The target is an invasion associated locus B family protein from Hyphomicrobiales.

Target sequence: MILAISKTSVNQDVAINLVLPHGLRIPNGVSYQVDTGAVETAAIVSSGPNGAITSIPVSPDFLAGLKSGTTLSVKVQTTSGTELSIPVSLAGFTAAIDRMSAIR

Starting binder: SADEVRYEWYFRKLPDDDKITDEEVEAILDEFIRLIRKYGLEGKIIIVLDEKGDIVLSVEVEDNEEDREKVKRIRAELRRWLAQ

Co-folded model of the target and the binder:
């Protein structure tokens, strides 16, 4: 499972994605939470060779949470009904998002 | 697109003496972006943070000789910069 930050030279918008393992109950989507903050949900919107893909909103409030947070906790359900809880370290997130946002 | 190529640079956590600090991450990103701008490479820039704390820098560009040459120069300069 990985957290990806991307930007194209044509579209100046920054995108934040979670790349999750295959074999998930797609309709259940993804739950995510920074440290002990609010639990948010997102749909699984596509799949690629590396896994199922979910977009995380790039809102000022949520970005501030990611920049000040320590861990992004991600929860999903497998097709067998098991809940996976995956901690993602946010070390390096602020450096990455700030540099990516500054590209012209 | 079938006409795009991805180039990757891996900065993996190594034995304890080689761990990347937050300051080193900032420096690597600044130099990477500086080189992208210097050579005018256009494409999709991707920064990946994995669950182990490893960092992968990548670009997806059109498969053509001009961009291939730009990537070649960026890779050489980045390698030289890292060796300092």
């Amino acid at each position: 499972m990985i957290l990806a930050i991307s930007k194209t030279s044509v579209n100046q918008d920054v995108a934040i994605n979670l790349v999750l393992p295959h074999g998930l109950r797609i309709p259940n989507g993804v739950s995510y939470q920074v440290d002990t903050g609010a639990v948010e949900t997102a749909a699984i919107v596509s799949s690629g060779p590396n896994g199922a893909i979910t977009s995380i909103p790039v809102s000022p409030d949520f970005l501030a949470g990611l920049k000040s947070g320590t861990t992004l906790s991600v929860k999903v359900q497998t097709t067998s009904g098991t809940e996976l809880s995956i901690p993602v370290s946010l070390a390096g997130f602020t450096a990455a998002i700030d540099r990516m946002s500054a590209i012209r | 697109s079938a006409d795009e190529v991805r180039y990757e640079w891996y900065f993996r956590k190594l034995p304890d003496d080689d761990k990347i600090t937050d300051e080193e991450v900032e420096a690597i990103l600044d130099e990477f972006i500086r080189l992208i701008r210097k050579y005018g490479l256009e494409g999709k820039i991707i920064i990946v943070l994995d669950e182990k704390g490893d960092i992968v820098l990548s670009v997806e560009v059109e498969d053509n000789e001009e961009d291939r040459e730009k990537v070649k120069r960026i890779r050489a300069e980045l390698r030289r910069w890292l060796a300092q």

All structures and effects on binding here are computed, not measured, and reflect how a prediction model judges the interface.

## Step 1: Glu42Asp and Lys44Tyr

In the starting binder, the first template, loop residue Glu42 grazes target Ser9, and Lys44 on strand 2 lies against target Ser6 and Thr8. With Glu42Asp and Lys44Tyr together, computed binding goes down sharply. The binder can no longer be placed reliably, so neither contacts nor blame can be assigned.

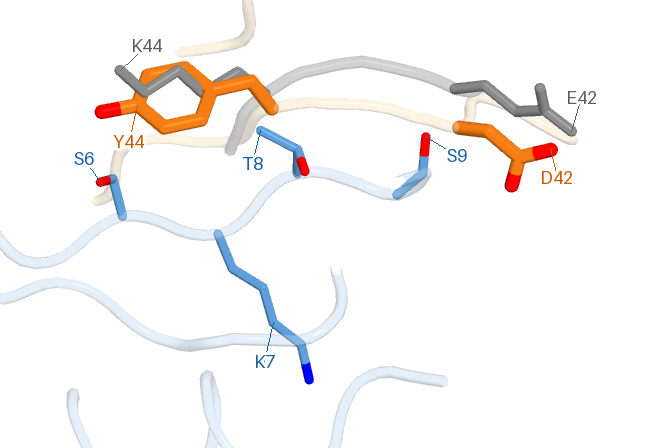
Glu42Asp and Lys44Tyr are overlaid on the template's pose, with old side chains gray, new ones orange and target Ser6 to Ser9 blue. These views use one predicted model apiece and draw its polar contacts as dashes; the discussion ignores those that don't recur across predictions.

## Step 2: Arg37Phe

Arg37Phe replaces a helix 1 residue that hydrogen bonds to the backbone of target Ala102. Computed binding goes far down, leaving no trustworthy model of the complex. An aromatic ring may suit this site poorly, but there are no contacts to confirm it.

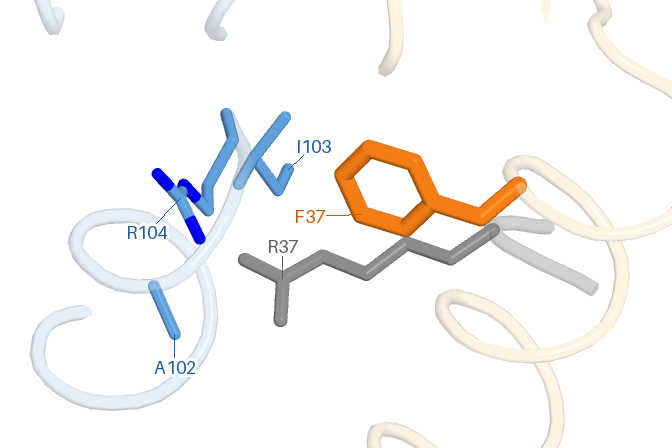
Arg37Phe is shown beside target Ala102, Ile103 and Arg104.

## Step 3: Val48Gly

Val48Gly removes a strand 2 side chain that rests on target Ile2. Computed binding goes up greatly, and this design becomes the template.

Gly48 only skims target Ile2, Leu3 and Ala4. On helix 1, however, binder Asp22 gains contact with target Ala95, and binder Val25 with target Gly92 and Ala95. Some contacts are lost, including binder Arg37's bond to target Ala102. Less bulk on the strand plausibly lets the helix settle differently against the target.

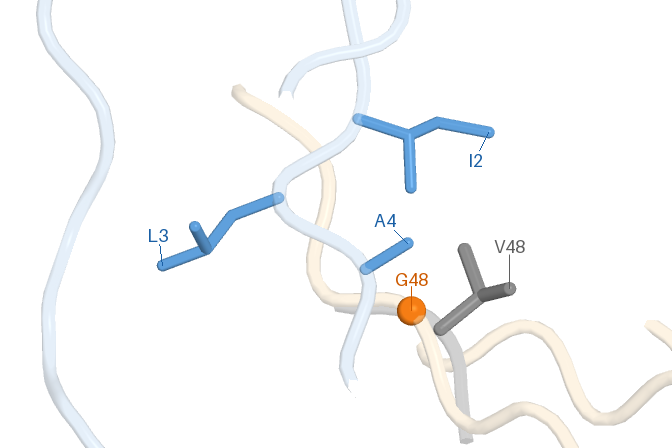
Val48Gly is shown with target Ile2, Leu3 and Ala4.

## Step 4: Ile20Asn and Ile45Trp

Ile20Asn changes a loop residue touching target Ala91. Ile45Trp changes a strand 2 residue that pairs with the backbone of target Lys7 and contacts target Met100. Computed binding holds about level, and the template stays.

Asn20 has no lasting contact, while Trp45 keeps the pairing and also reaches target Ser9 and Ile103. A gain may offset a loss, or both mutations may matter little.

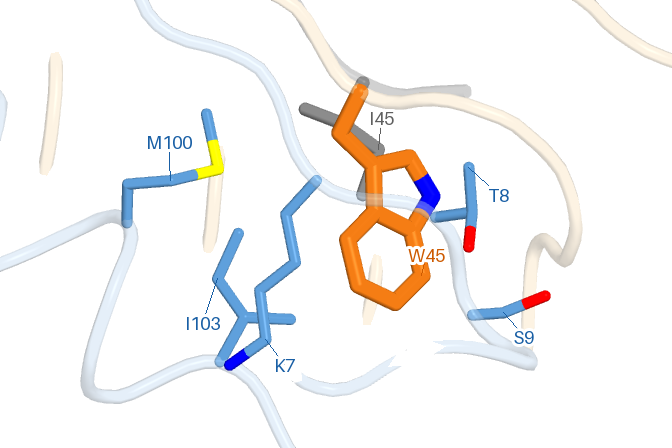
Ile45Trp is shown among target Lys7, Ser9, Met100 and Ile103.

## Step 5: Ile47Asp

Binder Ile47, on strand 2, pairs with the backbone of target Ile5 and sits against target Ala96 and Met100. Ile47Asp sends computed binding far down.

Asp47 retains the pairing and the Met100 contact and forms a salt bridge with target Arg99, but the binder shifts and loses the helix contacts gained in step 3. Putting a charge in this nonpolar patch probably costs more than the bridge returns.

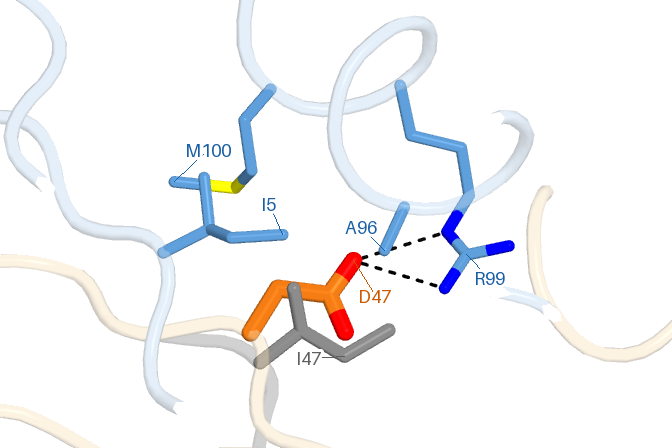
Ile47Asp is shown with target Ile5, Ala96, Arg99 and Met100.

## Step 6: Gly48Ile

Gly48Ile puts a branched side chain back on strand 2, where glycine skims target Ile2, Leu3 and Ala4. Computed binding goes down steeply.

Ile48 touches target Ile2, as valine did, while binder Asp22, Val25 and Leu29 lose contact with target Ala95, Ala96 and Met100, respectively. This supports the inference that bulk here hinders the seating of helix 1.

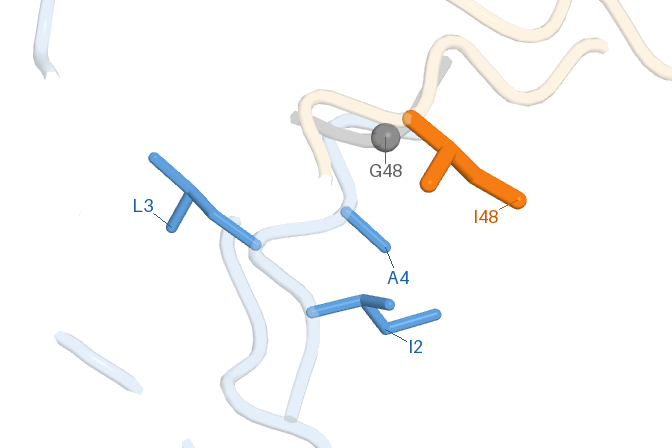
Gly48Ile is shown beside target Ile2, Leu3 and Ala4.

## Step 7: Arg37Asp

In the current template, Arg37 on helix 1 hydrogen bonds to the backbone of target Arg104. With Arg37Asp, computed binding goes up, and the mutation joins Val48Gly in the template.

Asp37 makes no persistent target contact, and target Arg99 now touches binder Ile33 and loses its packing with binder Glu26. A negative charge may complement the target's Arg99 and Arg104 from a distance, which phenylalanine could not do.

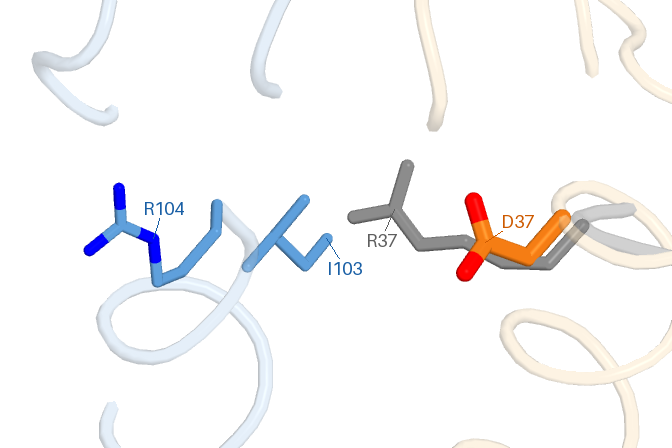
Arg37Asp is shown near target Ile103 and Arg104.

## Step 8: Leu49Glu and Glu51Arg

Leu49Glu alters a strand 2 residue that pairs with the backbone of target Leu3 and leans on target Phe93. Glu51Arg alters a loop residue that bonds to the backbone of target Met1 and touches target Ile86. Together they take computed binding far down, with no dependable placement of the binder. A charge beside Phe93 is a plausible cause, but the mutations are not separated.

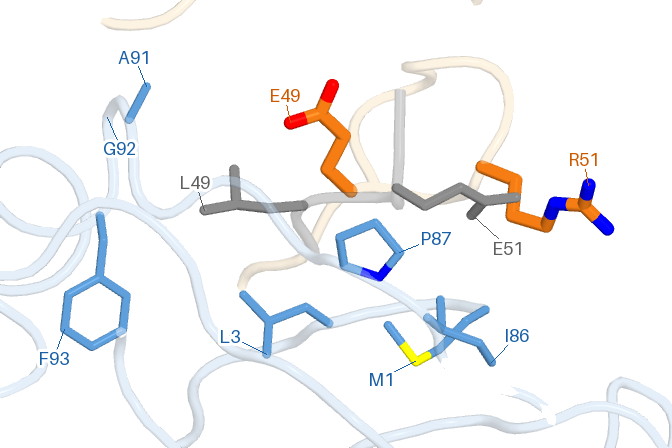
Leu49Glu and Glu51Arg are shown with target Met1, Leu3, Ile86 and Phe93.

## Step 9: Arg6His and Leu49Met

Binder Arg6, on strand 1, brushes target Asn50, while binder Leu49 pairs with target Leu3 and meets target Phe93. Arg6His and Leu49Met leave computed binding essentially unchanged, and neither is kept.

His6 hydrogen bonds to target Asn50, and Met49 preserves leucine's contacts. Position 49 appears to tolerate another hydrophobic side chain of similar size.

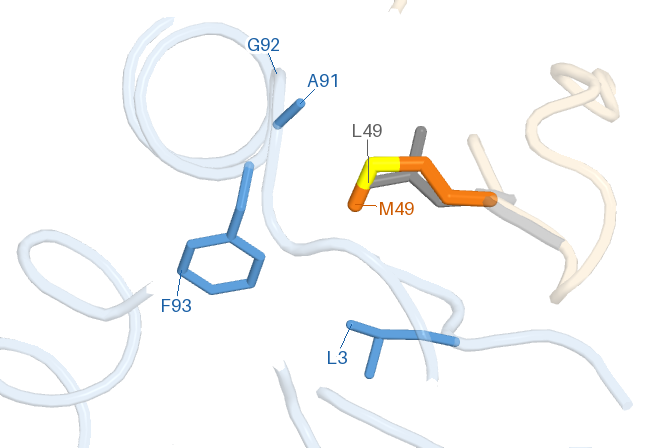
Leu49Met is shown with target Leu3, Ala91, Gly92 and Phe93.

## Step 10: Leu29Pro and Lys44Tyr

Leu29Pro replaces a helix 1 residue nestled against target Ala96, Arg99 and Met100, and Lys44Tyr again changes the strand residue over target Ser6 and Thr8. Computed binding goes down heavily, and no reliable complex emerges. Proline could disrupt the helix, but Lys44Tyr is also present in step 1, so either may be responsible.

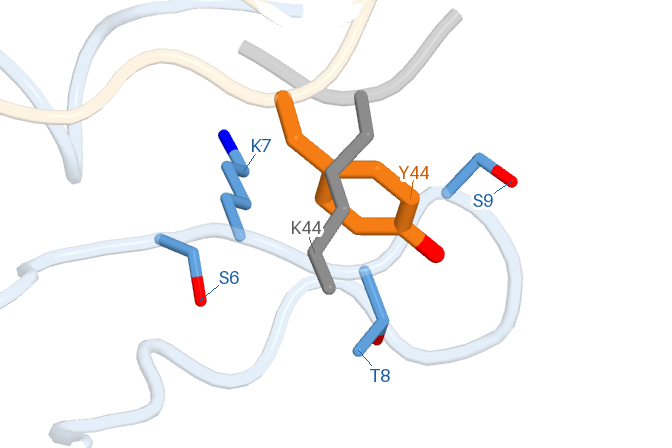
Lys44Tyr is shown alongside target Ser6 to Ser9.

## Step 11: Glu51His

Glu51His changes the loop residue that bonds to target Met1 and rests on target Ile86. Computed binding goes down. His51 retains these interactions, so the contacts do not explain the decline.

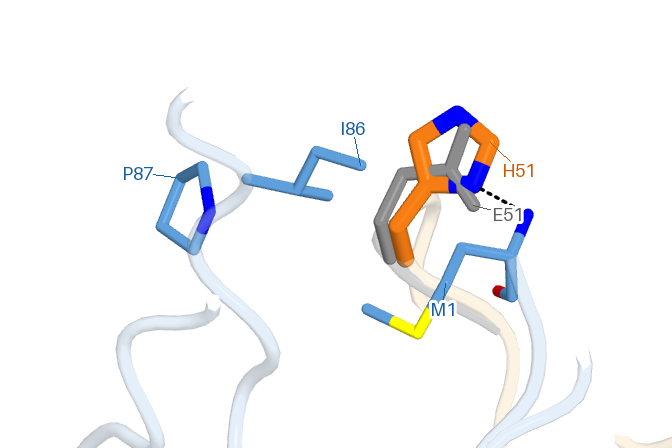
Glu51His is shown with target Met1, Ile86 and Pro87.

## Step 12: Asp50Lys

Asp50Lys reverses the charge of a strand 2 residue in faint contact with target Met1, Ile2 and Val88. The mutation brings computed binding down.

Lys50 lies against target Ile2, while helix 1 loses the same contacts as in step 6. Added packing on Ile2 may again come at the helix's expense.

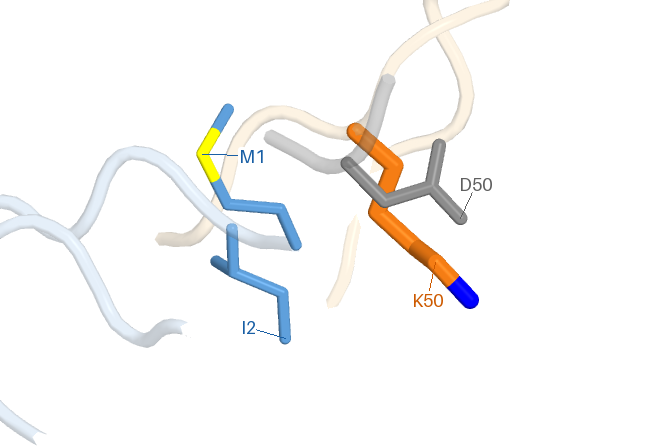
Asp50Lys is shown next to target Met1 and Ile2.

## Step 13: Gly43Ala

Gly43Ala adds a methyl group to a loop residue on the fringe of target Lys7, Thr8 and Ser9. Computed binding stays about the same, and the template keeps glycine. Ala43 makes equally light contact, suggesting that the methyl has little to engage.

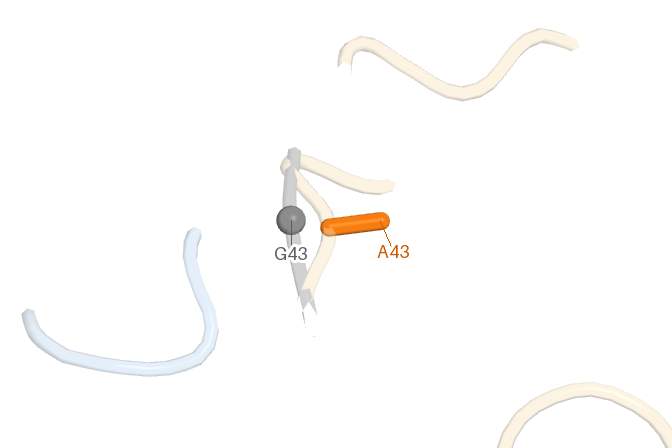
Gly43Ala is shown with no target residue near enough to draw.

## Step 14: Ile47Ala and Asp50Lys

On strand 2, Ile47Ala trims a side chain touching target Ile5, Ala96 and Met100, and Asp50Lys replaces the aspartate near target Met1, Ile2 and Val88. Computed binding goes up, and both mutations enter the template.

Ala47 keeps the backbone pairing with target Ile5 and the Met100 contact. Lys50 now only grazes target Met1 and Ile2, and the helix contacts lost in step 12 survive. Since Asp50Lys alone is unfavorable on the same template, Ile47Ala likely drives the gain, perhaps by making room without introducing aspartate's charge. It is not tested alone.

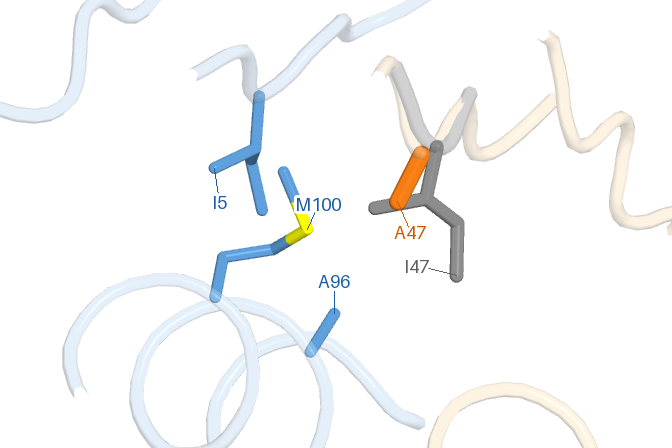
Ile47Ala is shown with target Ile5, Ala96 and Met100.

## Step 15: Asp22Met and Leu29Ile

On helix 1, Asp22 hydrogen bonds to the backbone of target Gly92 and touches target Ala95, while Leu29 contacts target Ala96, Arg99 and Met100. After Asp22Met and Leu29Ile, computed binding goes far down.

Met22 touches Gly92 without the hydrogen bond, Ile29 misses Met100, and binder Lys19 and Ile20 come away from target Ala91. The lost bond or isoleucine's different branching could each loosen the fit.

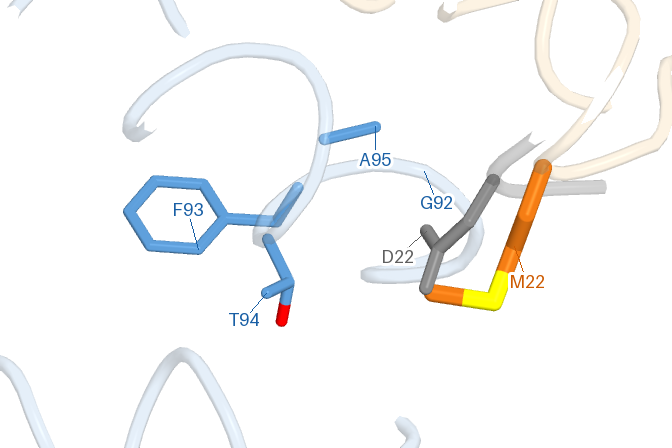
Asp22Met is shown beside target Gly92 to Ala95.

## Step 16: Leu29Phe

Leu29Phe enlarges the helix 1 side chain that meets target Ala96, Arg99 and Met100. Computed binding goes down by a wide margin.

Phe29 reaches target Ile103 but leaves Ala96, and binder Ile20, Asp22 and Ile33 lose contact with target Ala91, Ala95 and Arg99, respectively. The ring is probably too bulky for the helix to lie close.

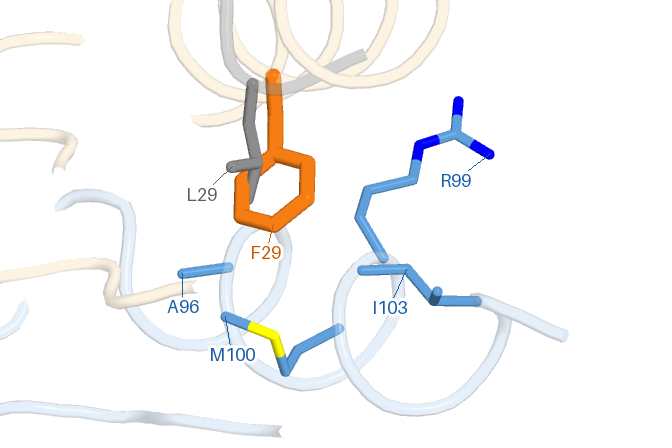
Leu29Phe is shown among target Ala96, Arg99, Met100 and Ile103.

## The resulting design and what the target wants

The best design comes from step 14 and carries Arg37Asp, Ile47Ala, Val48Gly and Asp50Lys. Its interface is confidently predicted, and its computed binding is far above that of the starting binder.

Final binder: SADEVRYEWYFRKLPDDDKITDEEVEAILDEFIRLIDKYGLEGKIIAGLKEKGDIVLSVEVEDNEEDREKVKRIRAELRRWLAQ

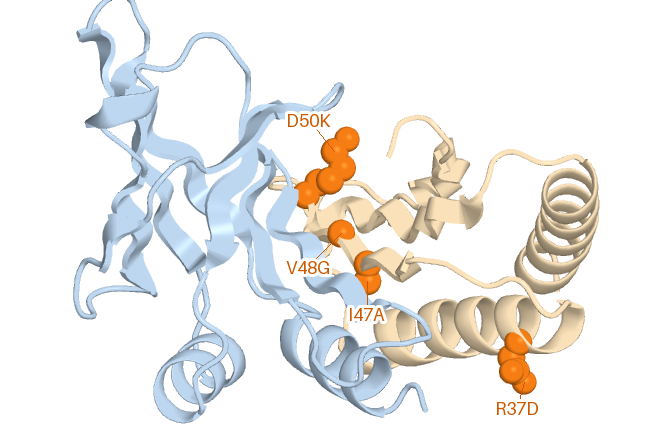
The final complex shows the target in pale blue and the binder in pale orange, with mutated side chains as orange spheres.

The predictions favor a binder that pairs a strand with the target's N-terminal strand and lays a helix along target Gly92 to Ile103. Binder positions 43, 45, 47 and 49 make backbone hydrogen bonds to target Ser9, Lys7, Ile5 and Leu3, respectively. The middle of this strand does best with small residues, Ala47 and Gly48. These are flanked by larger hydrophobic ones, at 45 against target Met100 and Ile103, and at 49 against target Phe93. Glutamate is the best residue tried at 51, beside target Met1 and Ile86.

On the binder's helix, the favored design has Asp22 bonding to target Gly92, with aliphatic Val25, Leu29 and Ile33 lining the target helix. Binder Asp30 forms a salt bridge with target Arg99, and aspartate is preferred over arginine or phenylalanine at 37.

The predictions argue against a negative charge at binder position 47, branched side chains at 48 and an aromatic ring at 29. Asp22Met, Leu29Ile, Leu29Pro, Glu42Asp, Lys44Tyr, Leu49Glu and Glu51Arg are suspect, though tested only in pairs. Above all, the modelled interface gains more from a well-seated helix than from extra packing on target Ile2 or another salt bridge to target Arg99.